# A minibinder against a DUF5615 domain

The target is a DUF5615 domain-containing protein from unclassified Deltaproteobacteria.

Target: MKFLVDAPLPPSVAEFLRSRGHEASHVFERGWGRFSDKQILEAAGKEDAIVITADLDFPRLIAITPDKRSGLILFRGADWKRNAICESLDRMFATIPEIRLPLSIVVVEPSRIRVRNLNSDG

Starting binder: QREINAFMEERELKAFVLMDLERFPGAELTIDFNPDPKSPYGRFVIETGGYRINVVYRKLPKHQ

This is the structural model for those sequences.
Amino acid sequence: MKFLVDAPLPPSVAEFLRSRGHEASHVFERGWGRFSDKQILEAAGKEDAIVITADLDFPRLIAITPDKRSGLILFRGADWKRNAICESLDRMFATIPEIRLPLSIVVVEPSRIRVRNLNSDG
Amino acid sequence: QREINAFMEERELKAFVLMDLERFPGAELTIDFNPDPKSPYGRFVIETGGYRINVVYRKLPKHQ
Repeated sequence: MKFLVDAPLPPSVAEFLRSRGHEASHVFERGWGRFSDKQILEAAGKEDAIVITADLDFPRLIAITPDKRSGLILFRGADWKRNAICESLDRMFATIPEIRLPLSIVVVEPSRIRVRNLNSDG
Repeated sequence: QREINAFMEERELKAFVLMDLERFPGAELTIDFNPDPKSPYGRFVIETGGYRINVVYRKLPKHQ
């Protein structure tokens, strides 16, 4: 799978994903630290990368961006540290089929994961 | 709202999640990882228009 990790989350999350055999980068590793949220979503869509973020505005931005084709993983409900993020990602991979992640909005909370389709208009 | 109760093994979750996300485009799945850390069982819920499916699953042994 291919992931793009947004700046509020630590760069070591991208390293963790790579250690699990995924393709992953952090916005700082790409020189994208000054990108707007819209630019991040656009760049991720061109690469078919799933965005990983803690910014609560991304679900709204996806809804108003008609060409968005990659999934979202949103961490919320805690002050997320690296180890907790990585443990939750492992649980996500154990329960959600990887082929669904590009098609999904996944919301990760401390004790649960919520999943819905990226385009739920039926 | 109709409620359905189901039981499965943790190894069956991915297939079940795949089927439900494909079958019910408006579905939202909630997977609770640890309501009781001593329990060998986990829980998740699928909510879709008109239905609530409550699933209890047997956890896989932890791998170190």

All structures and binding outcomes here are computational predictions, not measurements.

The binder's first helix lays K14, V17, L18 and L21 against the target's surface around P97 and R100. Its second strand pairs with a target strand, with backbone hydrogen bonds from L29, I31 and F33 to V115, I113 and S111 respectively. Binder D32 forms a salt bridge with target R112. Throughout, residues numbered above 64 belong to the target, and the rest to the binder.

## Helix 1 and the paired strand

Problem: Is L18E/I31D predicted to help binding, hinder it, or neither?

Solution: It is a large hindrance, and the starting design stays. L18 had rested against target I99 and R100, and I31 had paired with I113, but the variant finds no reliable placement. Putting two charges on a hydrophobic face is the likely cost.

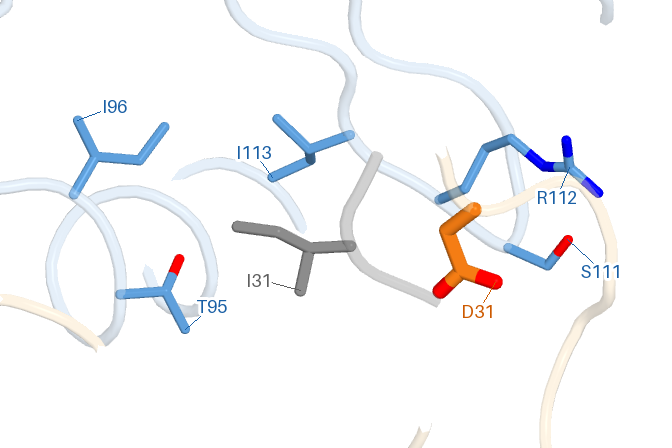
I31D, overlaid on the earlier pose near target I96 and I113, with the old side chain gray, the new one orange and target residues blue. Here and below, any dashes link polar atoms that lie close in one sampled model; only those that persist from model to model count as bonds in the text.

Problem: What happens to predicted binding with K14P/D20L?

Solution: It improves greatly, and this becomes the working design. K14 had hydrogen-bonded to the target's F93 backbone and touched A94 through P97, whereas P14 simply meets P97. F44, on strand 3, now reaches T95. Helix position 20 has no lasting target contact either way, so the contacts leave the gain unexplained.

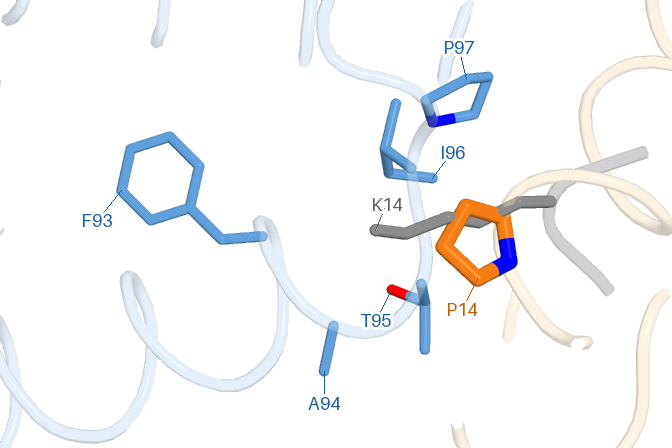
K14P beside target F93 through P97.

Problem: Does E28Y/F33M hold the target more firmly in the model?

Solution: No, far less firmly. Loop residue E28 had touched target R114, while F33 had lain against R91, T95, S111 and I113. The variant has no dependable pose. Flexible methionine may fill the ring's space poorly, though tyrosine could also be responsible.

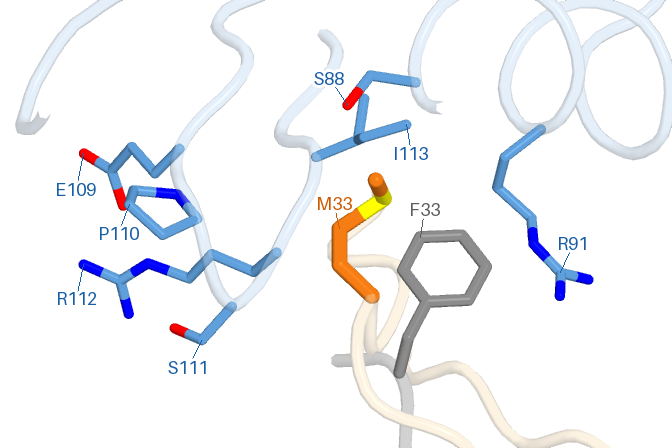
F33M near target R91, S111 and I113.

Problem: Does P14F/V17L retain, exceed or fall short of the working design's predicted binding?

Solution: It falls far short. Both original helix residues touched target P97, and with their replacements the complex cannot be placed with confidence. Two larger side chains may crowd this close approach.

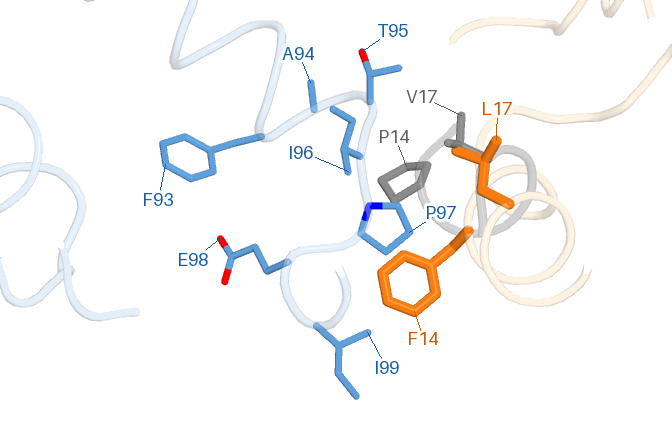
P14F/V17L around target P97.

## Beside the target's arginines

Problem: Before we order E22N/T30I, is it expected to hurt binding?

Solution: No, it is essentially neutral, and we leave it aside. Helix residue E22 only grazed target R100, and N22 hydrogen-bonds to it. I30 touches R112 and R114 as threonine did, although D32 loses some contact with R112. Another β-branched residue seems to suit this strand position.

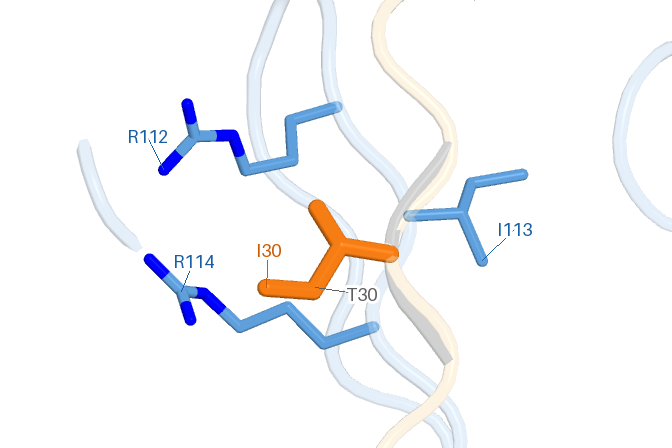
T30I beside target R112 and R114.

Problem: What is the predicted verdict on E28D/F44Y: help, hindrance or neither?

Solution: Neither, so the working design stands. The shorter acid at 28 moves from target R114 to R116, and Y44 keeps the contact with T95. F33 trades T95 for P110 and R112, while T30 leaves R112. Preserving the charge and the ring plausibly keeps these shifts inexpensive.

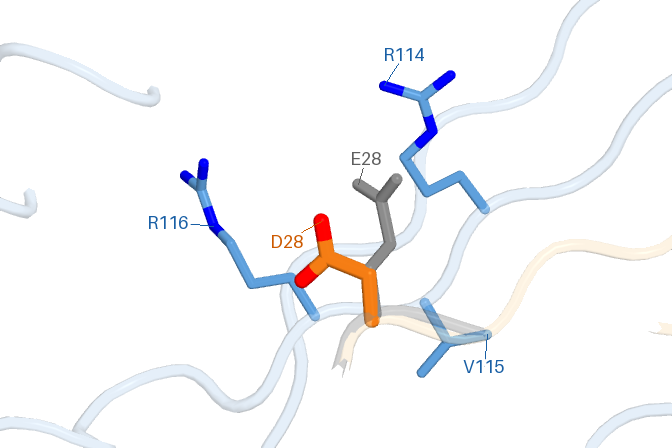
E28D beside target R114 and R116.

## Around target T95 and P97

Problem: How does modelled binding respond to L13F/P25I?

Solution: It deteriorates sharply. Helix position 13 still touches target T95, but loop position 25 loses its backbone hydrogen bond to N117. L21 moves from P97 to V115, and F44 leaves T95. The bulkier ring may displace the helix, or the loop may miss proline's rigidity.

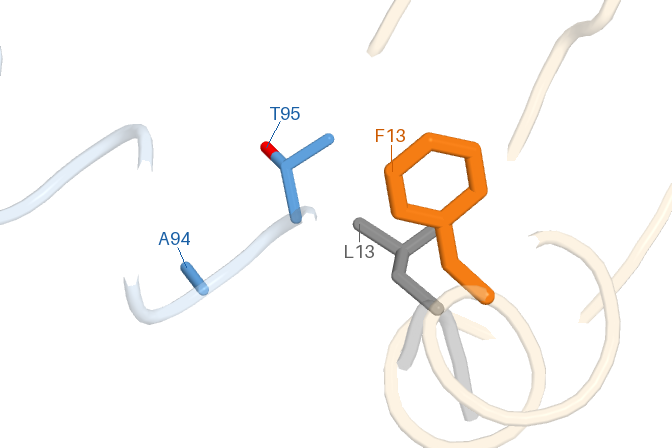
L13F beside target A94 and T95.

Problem: Is the target predicted to be bound more firmly with L13V/L29V?

Solution: No, much less firmly. V13 still meets target T95, and V29 keeps its backbone bond to V115 while adding contact there. Yet L21 again loses P97, and F44 again loses T95. Both this round and the previous one alter L13, suggesting that leucine's shape helps seat the helix.

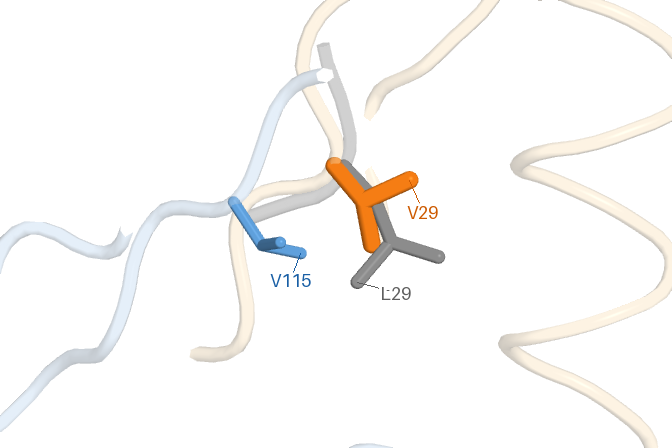
L29V beside target V115.

Problem: Does P14K/E28W match, beat or trail the working design in the prediction?

Solution: It roughly matches it and is not kept. Restored K14 spans target A94 through P97, and W28 extends beyond R114 to V107, V115 and R116. Meanwhile L13 loses T95, and D32 loses some contact with R112. Either proline was not essential to the earlier gain, or tryptophan compensates for its removal.

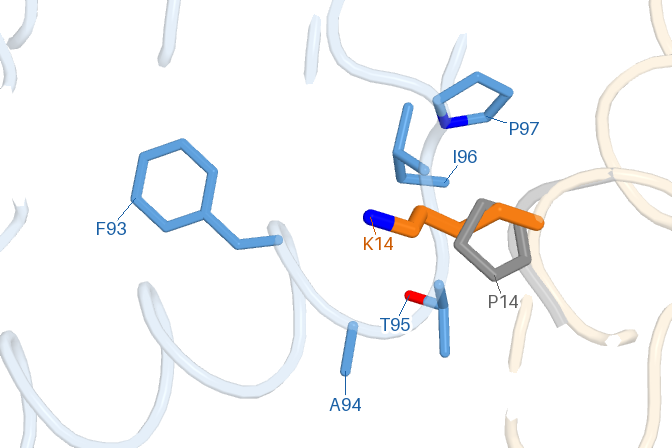
P14K beside target A94 through P97.

Problem: Would L13A/L18V harm predicted binding?

Solution: Yes, badly. A13 no longer holds target T95, and V18 keeps P97 and R100 but loses I99. V17 and L21 also leave P97, and the D32–R112 salt bridge disappears. The shorter side chains probably leave the helix face underfilled.

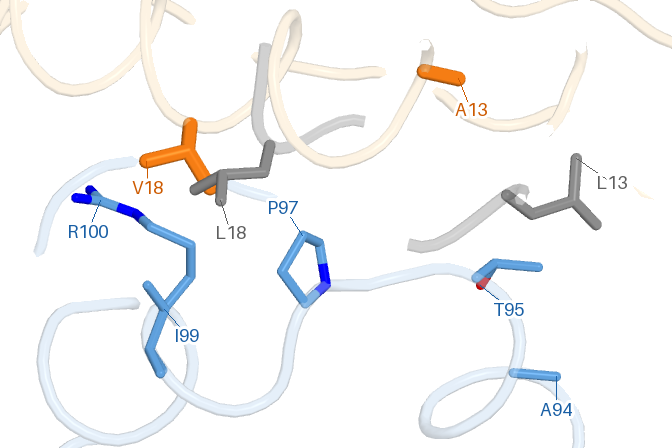
L13A/L18V near target T95, P97, I99 and R100.

Problem: Does the model count R11K/F44L as a help, a hindrance or neither?

Solution: A help, and it becomes the working design. Helix position 11 stays positive, with no persistent target contact before or after. L44 only brushes target T95, which F44 had rested against. These contacts do not explain the improvement, and neither replacement can be credited alone.

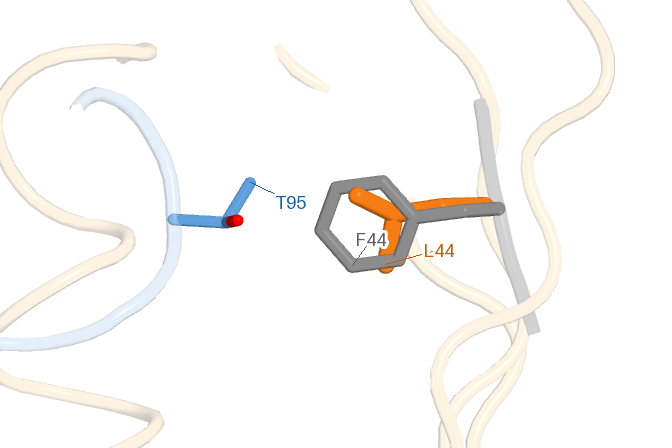
F44L near target T95.

## Strand 2 and the preceding loop

Problem: What becomes of predicted binding with E28H/F33W?

Solution: It deteriorates. H28 touches target R116 instead of R114. W33 keeps R91, I113 and the backbone bond to S111, but loses T95. The larger ring may fit less well, although the loss of negative charge at 28 could contribute.

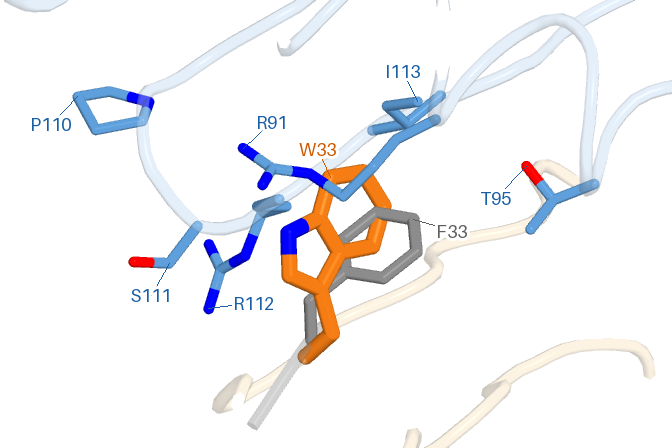
F33W near target R91, T95 and I113.

Problem: Does E10V/F33V give a firmer modelled grip?

Solution: No, a far weaker one. Helix position 10 only skims target A94 either way. V33 keeps the backbone bond to S111 and gains R112, but loses T95. L21 leaves P97 and D32 loses its salt bridge, despite new contacts along V115 to N117. Valine may be too small to replace the ring.

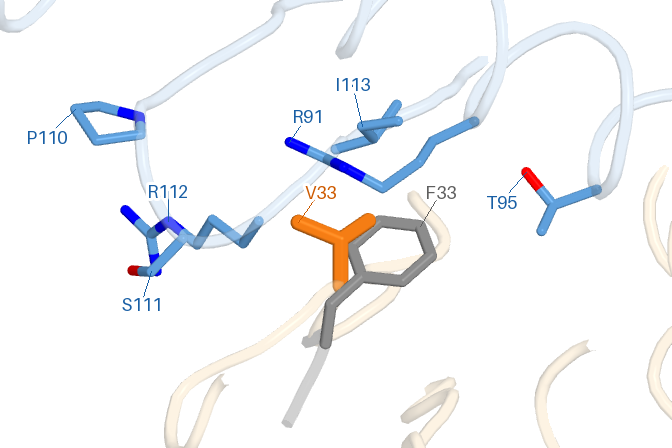
F33V near target R91, T95 and R112.

Problem: Is P25F/T30V expected to retain, exceed or fall short of current binding?

Solution: It retains it, and the working design stays. V30 touches target R112 and R114 like the similarly shaped threonine. F25 loses the backbone bond to N117, which therefore seems dispensable. That makes L13F the likelier source of the L13F/P25I loss.

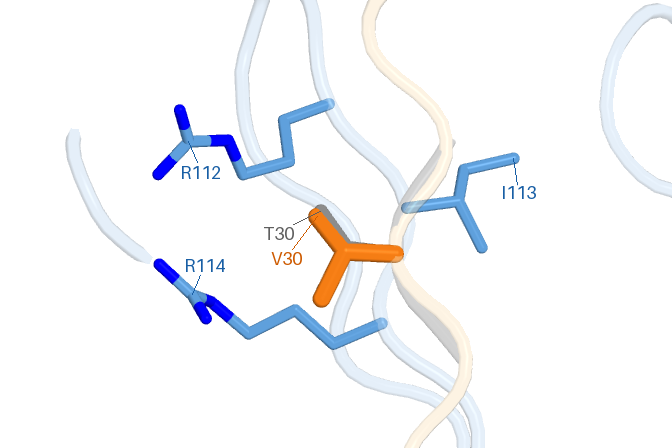
T30V beside target R112 and R114.

Problem: If we order L29G/I31L, should we expect binding to suffer?

Solution: Yes, severely. The original residues paired with target V115 and I113, and the variant yields no trustworthy pose. Glycine removes a hydrophobic side chain and loosens the backbone, which could undermine the strand pairing.

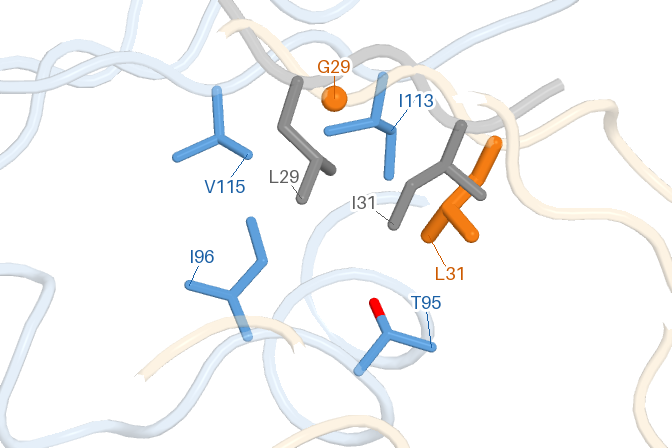
L29G/I31L near target I96, I113 and V115.

Problem: What is the computed verdict on I31L/F33M?

Solution: It is a hindrance. Both backbone bonds survive, and L31 adds contact with target I96 and I113. M33 keeps R91 but no longer rests against T95 or I113, so losing the ring is a plausible cause. Since a pose persists here, neither replacement necessarily abolishes it, which casts suspicion on their earlier partners, L29G and E28Y.

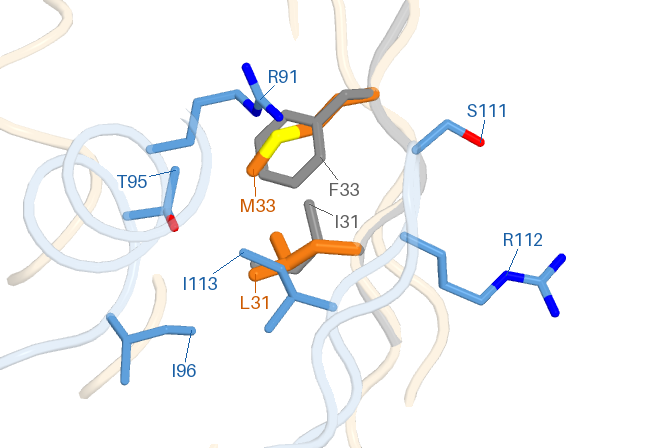
I31L/F33M near target R91, T95, I96 and I113.

## What this target wants

The best design carries R11K/K14P/D20L/F44L. It has a confidently modelled interface and is predicted to bind far better than the start.

Final binder: QREINAFMEEKELPAFVLMLLERFPGAELTIDFNPDPKSPYGRLVIETGGYRINVVYRKLPKHQ

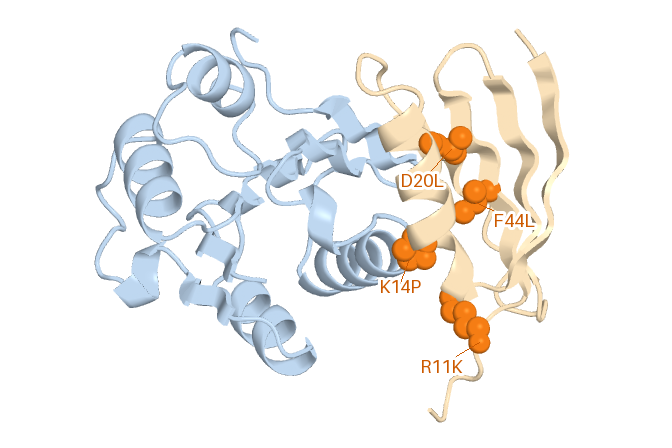
The final complex, with the target pale blue, the binder pale orange and the changed side chains as orange spheres.

The predictions favor a hydrophobic helix face beside a paired strand, though every replacement was tested with a partner. On the helix, they favor leucine at 13, 18 and 21 and compact valine at 17, covering target T95, P97, I99 and R100. Proline or lysine can serve at 14. They also support keeping K11, L20 and L44, for reasons the contacts do not reveal.

On the strand, they favor L29 and I31 pairing with target V115 and I113, and D32 facing R112. Phenylalanine is preferred at 33, where every variant with methionine, tryptophan or valine fares worse. Position 30 accepts β-branched residues, and 22, 25 and 28 allow some variety.

The changes to avoid are charges at 18 and 31, glycine at 29, resizing L13, shortening L18, and enlarging 14 and 17 together.